# Antibody variants against the strand face of Hfq

The binder covers a patch of β-strands on its target, together with the neighbouring loops and the lysine-rich end of a helix. The target is the RNA chaperone Hfq from Spirochaetia, and the binder is an antibody Fv. Nothing here is measured at the bench: the structures are predicted, and each effect is judged from a model's assessment of the interface.

Target sequence: MSTRQHRSDQDQIIEKAKKKASRLTLYLKNGVPVRGKVMAHDSHTVYVITDKSPTLVFKHSISSVFPVRHPVPGKP

Starting Fv: VH: QVQLVQSGAEVKKPGASVKVSCKAFGYTSTRYNIHWVRQAPGQGLEWVGWIFIYNGDTNYAQKFQGRVTMTRDTSISTAYMELSRLRSDDTAVYYCARQNDMYIAFDIWGQGTMVTVSS VL: DIQMTQSPSSVSASVGDRVTIACRASESIGNDLNWYQQRPGKAPQLLIYAASNLQSGVPSRFSGSGSGTDFTLTINSLQPEDFATYYCQQTDGAPFTFGGGTKLEIK

Predicted complex (target, then binder):
């Protein structure tokens, strides 16, 4: 029952995004955003395909994680 | 020069398991995801899942969850797909394919491995 | 899951013709759409990635267009070696689904 202590909310968001190959935004501690699809992660790193290049992000450098929101069809 | 070479054809009975290998040549395999895609005779392409060679992280299509296991051996640049509890509708050519490291597309494919499941 | 519908399922054309193959996604996939060519008895080969980008080594007579739900592969000046089956594939979300294929037969 203490296995919940091994998963952060960030890790749950990252795993969900990987499973769906959906886009998310990782804000680094220096304020830099990394946006793309998660293709792999482990206990220390996240592998993200961005517009520029593949990016390996160390989890200790992430301040926050957000799923990318899709526009509602038909609205500006 | 860059290529993926798969193990040979397999004939299996229902209920058995099969393990197909996919060896990488001419590039650094640990930088890439390997995908598995199958094609039943006369049919289209069906995605099975991927493995990231560096750390072994996997993602399987829900249809195969619980029956497929993807592994790798980085020392010989080889990915594996094992499919268990085989049934006749698993008869297909199984391909491994490399995901490009800049975009999500399969830029190198193995030659395919025919797996025949028959009573 | 995102379904990919290709049309037509087969097409006959002559060398030199312009051929158009359509692919429709069941929901918007942005430009996350690839095209593959599969010659008889061979593995698929990547033609187009991200809807419109030509893979290295692919002849310039191939082009891709579209975004959202509707995508097109165009072959200008059809050649004998273009006899094959063509598949679209979405990569917007797992599982990465393929269209049903379009068989191109050259008269």
């Amino acid at each position: 029952m203490s296995t919940r202590q091994h998963r952060s909310d960030q890790d749950q968001i990252i795993e969900k995004a990987k499973k769906k190959a959906s886009r998310l935004t990782l804000y680094l501690k220096n304020g830099v955003p990394v946006r793309g699809k998660v293709m792999a992660h482990d206990s220390h790193t996240v592998y993200v395909i961005t517009d520029k290049s593949p990016t390996l992000v160390f989890k200790h450098s992430i301040s926050s994680v957000f799923p990318v929101r899709h526009p509602v069809p038909g609205k500006p | 020069q860059v290529q993926l070479v798969q193990s040979g054809a397999e004939v299996k009975k229902p209920g058995a398991s099969v393990k197909v290998s996919c060896k990488a040549f001419g590039y650094t395999s640990t930088r890439y995801n390997i995908h598995w895609v199958r094609q039943a005779p006369g049919q289209g392409l069906e995605w099975v899942g991927w493995i990231f060679i560096y750390n072994g992280d996997t993602n399987y299509a829900q249809k195969f969850q619980g029956r497929v296991t993807m592994t790798r051996d980085t020392s010989i640049s080889t990915a594996y797909m094992e499919l268990s509890r085989l049934r006749s509708d698993d008869t297909a050519v199984y391909y491994c394919a490399r995901q490009n490291d800049m975009y999500i597309a399969f830029d190198i494919w193995g030659q395919g491995t025919m797996v025949t499941v028959s009573s | 899951d995102i379904q990919m519908t290709q049309s037509p399922s087969s097409v006959s054309a002559s060398v030199g013709d312009r051929v158009t193959i359509a692919c429709r996604a069941s929901e918007s996939i942005g430009n996350d759409l690839n095209w593959y060519q599969q010659r008889p008895g061979k593995a698929p080969q990547l033609l187009i990635y991200a809807a419109s980008n030509l893979q290295s080594g692919v002849p310039s007579r191939f082009s891709g267009s579209g975004s959202g739900t509707d995508f097109t592969l165009t072959i200008n000046s059809l050649q004998p070696e273009d006899f094959a089956t063509y598949y679209c594939q979405q990569t917007d979300g797992a599982p990465f689904t393929f269209g049903g294929g379009t068989k191109l037969e050259i008269k």

Residues are numbered sequentially along each chain, not by an antibody scheme. On the target, A21, M39, A40, Y47 and I49 offer a largely nonpolar surface, flanked by the basic residues K18, K19, K20, R23 and K37. Each candidate is made from the parent, the best design so far, and compared with it.

## Acidic side chains facing the basic rim

The first candidate, light-chain D32Q, is predicted to impair binding severely. In the parent, this CDR-L1 aspartate forms salt bridges with target R23 and K37. Glutamine can still make hydrogen bonds but has no charge, so lost attraction to the basic pair is a likely cause. The candidate cannot be placed reliably on the target, which leaves its own contacts unknown. The starting Fv remains the parent.

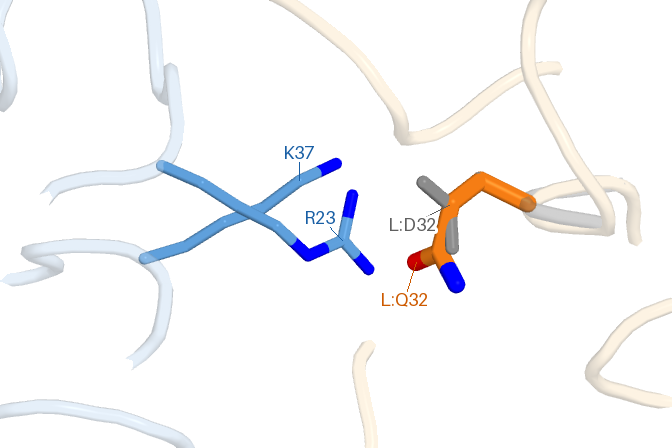
Light-chain D32Q laid onto the parent's pose, with the old side chain in gray, the new one in orange and target R23 and K37 in blue. These views use one predicted model apiece and draw its polar contacts as dashes; the discussion ignores those that don't recur across predictions.

Heavy-chain D57T and T58S together are predicted to impair binding sharply. In CDR-H2, D57 forms a salt bridge with target K18, rests against K18 and A40, and hydrogen-bonds to the backbone of H41. Heavy-chain T58 reaches target K18 through its own backbone, a bond that serine could in principle keep. No dependable complex emerges, so the effect of losing the aspartate cannot be separated from that of altering its neighbour. Neither replacement is kept.

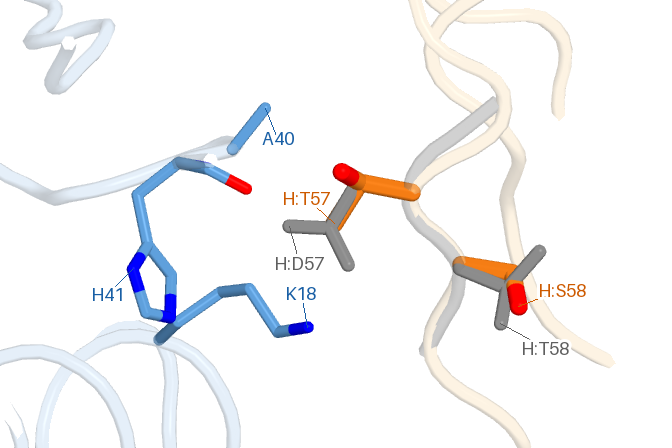
Heavy-chain D57T and T58S overlaid on the parent's pose beside target K18, A40 and H41.

## Around target M39 and the helix end

For heavy-chain Q99F, the prediction is greatly impaired binding. The CDR-H3 glutamine only grazes target M39 and I49. A phenyl ring might seem a good match for those nonpolar residues, but it may be too bulky or rigid at the base of this loop. With no trustworthy pose for the candidate, the contacts do not settle the cause.

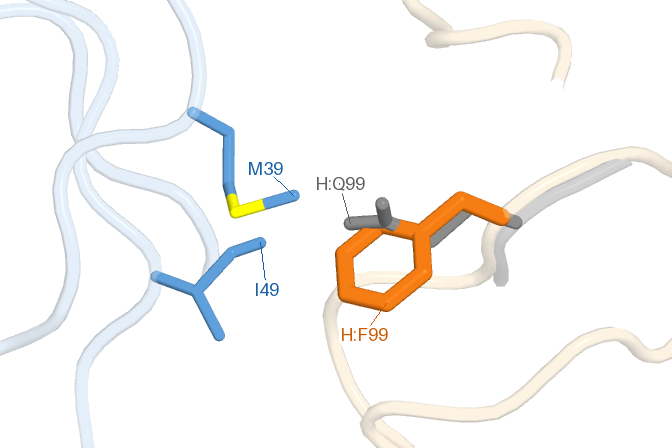
Heavy-chain Q99F set on the parent's pose near target M39 and I49.

Pairing heavy-chain W50I with light-chain A94W is predicted to impair binding by a wide margin. Heavy-chain W50 lies against target A21 and M39 and hydrogen-bonds to the M39 backbone. Light-chain A94 sits against target K20, close enough for their backbones to bond. Isoleucine gives up the broad ring and its hydrogen-bond donor, while tryptophan may crowd the space that alanine occupies. Either could be responsible, and the new contacts are too uncertain to read.

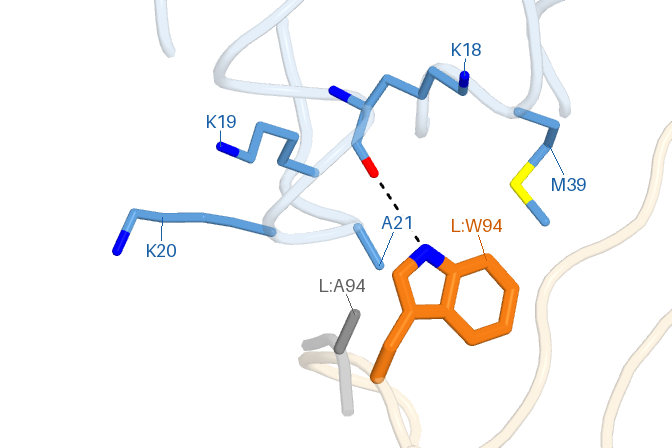
Light-chain A94W with target K18, K19, K20, A21 and M39.

A candidate carrying heavy-chain N59Y and light-chain T91W is predicted to impair binding heavily. Heavy-chain N59 hydrogen-bonds to the backbone of target K18 and K19 and leans on K19, while the backbone of light-chain T91 bonds to target K37. Large aromatic rings plausibly disturb these close polar contacts, although the model finds no convincing arrangement in which to check this. The parent is unchanged.

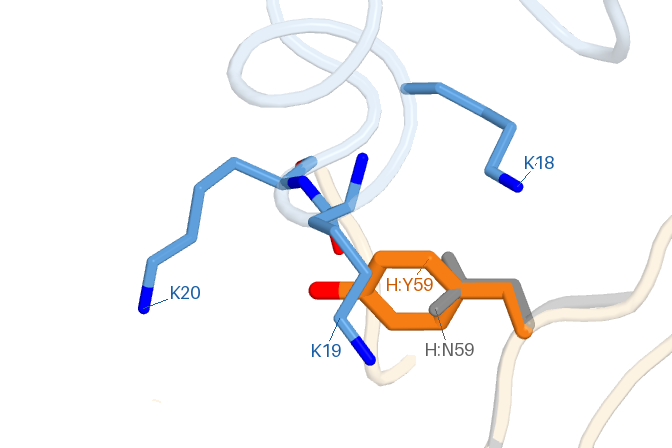
Heavy-chain N59Y superimposed on the parent's pose next to target K18, K19 and K20.

## CDR-H2 across the strands

Heavy-chain F52P is predicted to impair binding strongly. The parent's phenylalanine packs against target A40 and Y47. Proline offers much less surface and constrains the backbone, so it probably loses that packing and may also reshape the loop. Where the candidate would sit is unresolved.

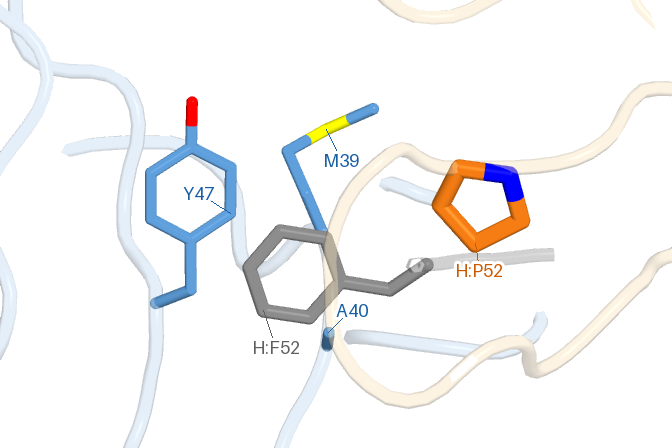
Heavy-chain F52P beside target M39, A40 and Y47.

At the same position, heavy-chain F52E is also predicted to impair binding greatly. No reliable pose results, but in the parent's arrangement a carboxylate would replace the ring against target A40 and Y47, where shedding its water would be costly. Two very different replacements fare alike, which suggests that the ring's packing matters. The phenylalanine stays.

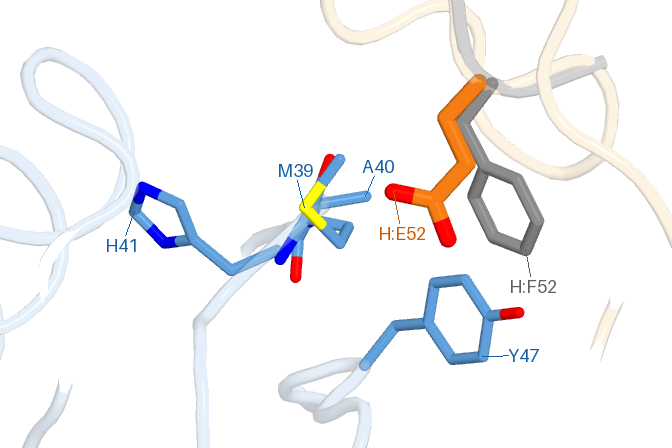
Heavy-chain F52E laid onto the parent's pose with target M39, A40, H41 and Y47.

With heavy-chain N55Y, predicted binding is severely impaired. The asparagine makes only glancing contact with target A40, H41 and D42, and the tyrosine variant has no well-defined placement. Such light contacts do not explain so large an effect. The ring may lack room, or the CDR-H2 turn may depend on a backbone shape that asparagine adopts easily.

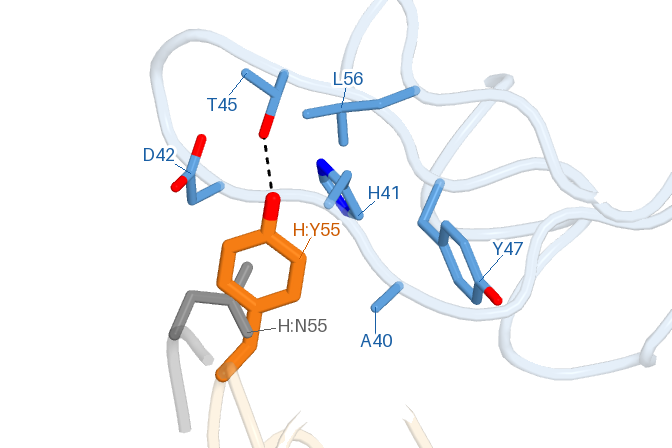
Heavy-chain N55Y among target A40, H41, D42, T45, Y47 and L56.

The combination of heavy-chain W50F and light-chain T91D is predicted to impair binding drastically. Phenylalanine keeps a ring to offer target A21 and M39 but cannot make the tryptophan's hydrogen bond to the M39 backbone. Aspartate near target K37 looks complementary, yet light-chain T91 binds that lysine through its backbone, so an added charge need not point anywhere useful. The modelled complex is too uncertain to assign the loss to either replacement, and both are dropped.

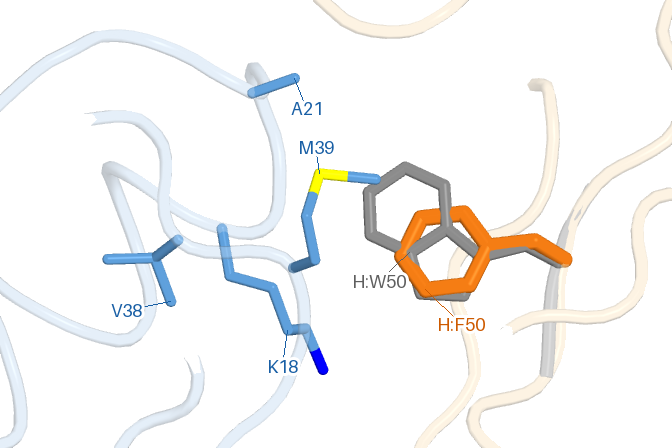
Heavy-chain W50F placed on the parent's pose beside target K18, A21, V38 and M39.

## The CDR-H3 and CDR-L3 loops

Heavy-chain D101I with light-chain F96Y is predicted to impair binding steeply. Heavy-chain D101 just brushes target Y47, I49 and P54, whereas light-chain F96 packs against target A21 and M39. Tyrosine may push a hydroxyl into a nonpolar contact, and removing the aspartate may alter the shape of CDR-H3. Without a credible pose, both remain conjectures.

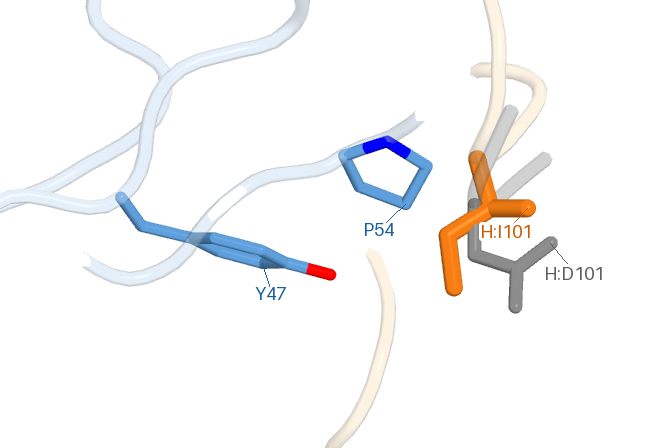
Heavy-chain D101I near target Y47 and P54.

Heavy-chain M102K with light-chain G93S is predicted to improve binding greatly. The methionine packs against target S53 and P54, while the lysine only skims I49, T50 and P54. On the light chain, glycine lightly touches target K20, A21 and K37, and serine does so with K20 and K37. These contacts do not account for the gain. Lysine may suit a partly exposed position and serine may steady CDR-L3, but neither is tested alone. Both are carried into the new parent.

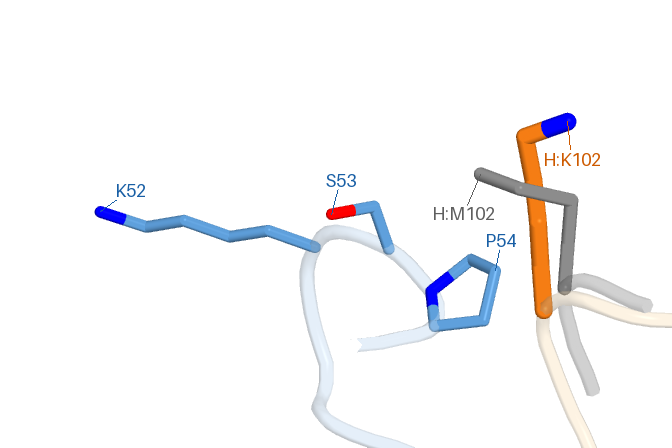
Heavy-chain M102K beside target K52, S53 and P54.

## The surface around target Y47 and the basic rim

Heavy-chain N33F and D57S together are predicted to leave binding about the same. In CDR-H1, N33 hydrogen-bonds to the target M39 backbone in the starting Fv, but in this parent it scarcely reaches M39 and Y47. Phenylalanine packs against target M39, A40 and Y47. Serine retains the contact with target A40 but gives up the K18 packing and salt bridge and the H41 backbone bond.

Elsewhere on the heavy chain, Q99 gains packing against target M39, while D101 loses it with target P54 and I104 with target K37. Added nonpolar contact may be offsetting lost polar bonds. The K18 salt bridge is evidently dispensable in this combination, but the candidate does not displace the parent.

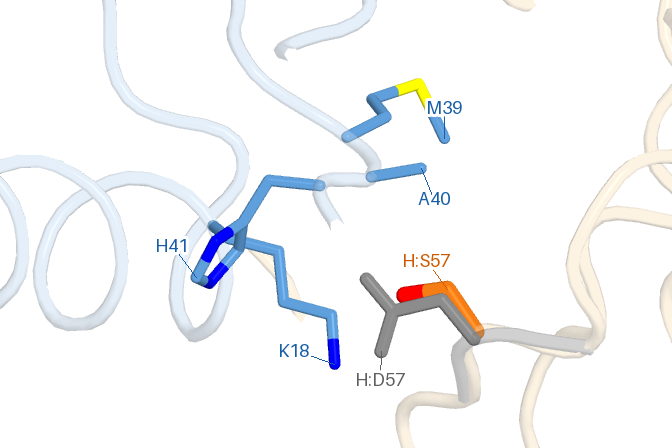
Heavy-chain D57S with target K18, M39, A40 and H41.

Combining heavy-chain F52E with light-chain D32P is predicted to impair binding severely. The pair removes both the ring against target A40 and Y47 and the acid that bridges target R23 and K37, and no reliable complex is obtained. Heavy-chain F52E alone has a similar effect on the starting Fv, so it may be sufficient here, leaving the proline's share unknown. The parent stands.

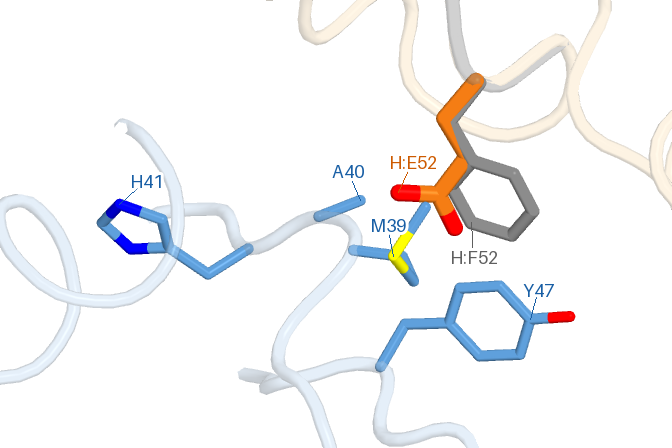
Heavy-chain F52E overlaid on the parent's pose near target M39, A40, H41 and Y47.

On its own, heavy-chain N33W is predicted to improve binding. Where asparagine makes marginal contact, tryptophan spreads over target M39, Y47, I49 and P54 and hydrogen-bonds to the M39 backbone. New hydrogen bonds also link heavy-chain R31 to target Y47 and light-chain D92 to target H70, although heavy-chain I104 loses its packing against target K37. The indole probably fills underused space above the nonpolar strands. This candidate becomes the parent.

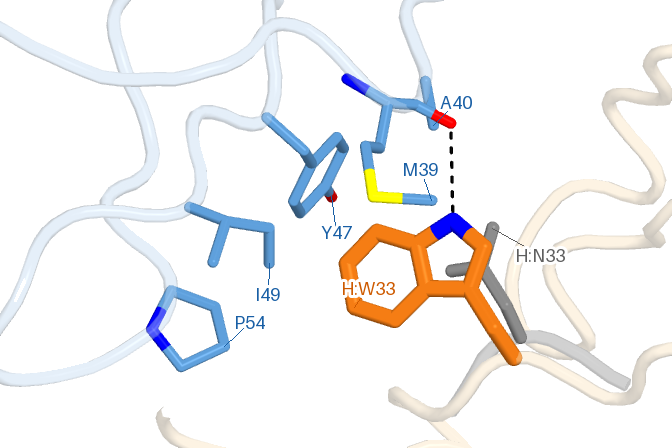
Heavy-chain N33W with target M39, A40, Y47, I49 and P54.

Heavy-chain W33L together with light-chain D32E is predicted to improve binding further. Leucine keeps the packing against target M39 and Y47 but lacks the backbone bond and the reach to I49 and P54. Glutamate preserves the salt bridges to target R23 and K37 with a longer side chain. Heavy-chain R31 now bonds to target Y47 through its backbone instead, and both it and heavy-chain Y54 settle against target L56. The bond from light-chain D92 to target H70 disappears.

The smaller leucine may let the heavy-chain loops seat more closely, or glutamate may reach the basic pair more comfortably. Their contributions are not separated, and both replacements are kept.

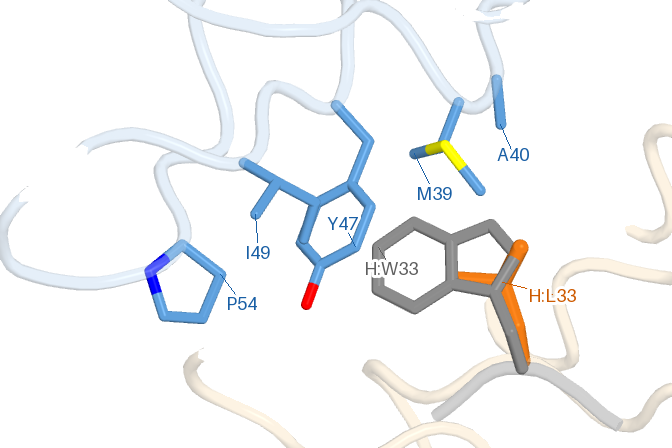
Heavy-chain W33L beside target M39, A40, Y47, I49 and P54.

## The whole interface

This last candidate ranks best overall, with predicted binding greatly improved over the starting Fv. It differs from the start by heavy-chain N33L and M102K and light-chain D32E and G93S.

Final Fv: VH: QVQLVQSGAEVKKPGASVKVSCKAFGYTSTRYLIHWVRQAPGQGLEWVGWIFIYNGDTNYAQKFQGRVTMTRDTSISTAYMELSRLRSDDTAVYYCARQNDKYIAFDIWGQGTMVTVSS VL: DIQMTQSPSSVSASVGDRVTIACRASESIGNELNWYQQRPGKAPQLLIYAASNLQSGVPSRFSGSGSGTDFTLTINSLQPEDFATYYCQQTDSAPFTFGGGTKLEIK

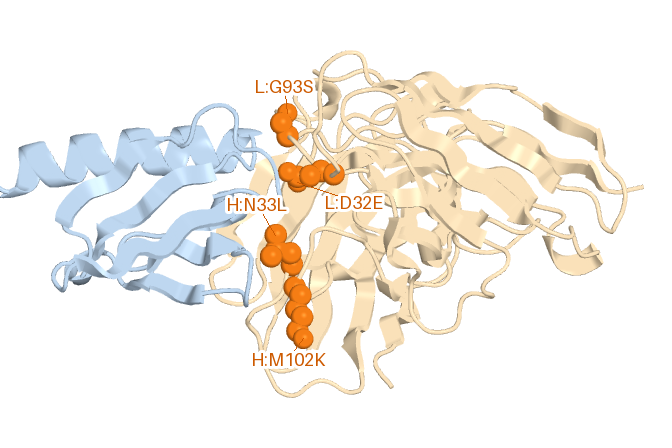
The whole final complex, with the target in pale blue, the binder in pale orange and the side chains that differ from the start as orange spheres.

The predictions favor a binder that covers target A21, M39, A40 and Y47 with nonpolar side chains. Heavy-chain W50, F52 and I104 and light-chain F96 supply that cover, joined by a hydrophobic residue at heavy-chain 33. There, tryptophan is favored over asparagine, and leucine ranks highest when accompanied by light-chain E32. Heavy-chain R31 and Y54 extend the packing to target L56.

At the rim, the predictions favor an acid at light-chain 32, facing target R23 and K37. Compact polar residues at heavy-chain 55, 57 and 59 engage target D42, H41, K18 and K19, although the aspartate at 57 can give way to serine alongside heavy-chain N33F. Heavy-chain T58 and light-chain T91, D92 and A94 bond to the target through their backbones, so loop shape probably matters as well as side-chain chemistry. Heavy-chain K102 and light-chain S93 are favored as a pair, for reasons the contacts do not reveal.

The clearest changes to avoid are neutralizing light-chain 32, replacing the heavy-chain F52 ring with proline or an acid, and placing large aromatics at heavy-chain 55 or 99, where light contact need not mean spare room. Replacing heavy-chain W50 or D101, adding a hydroxyl to light-chain F96, and adding bulk at heavy-chain 59 or light-chain 91 and 94 also look unfavorable, though that evidence comes only from paired replacements.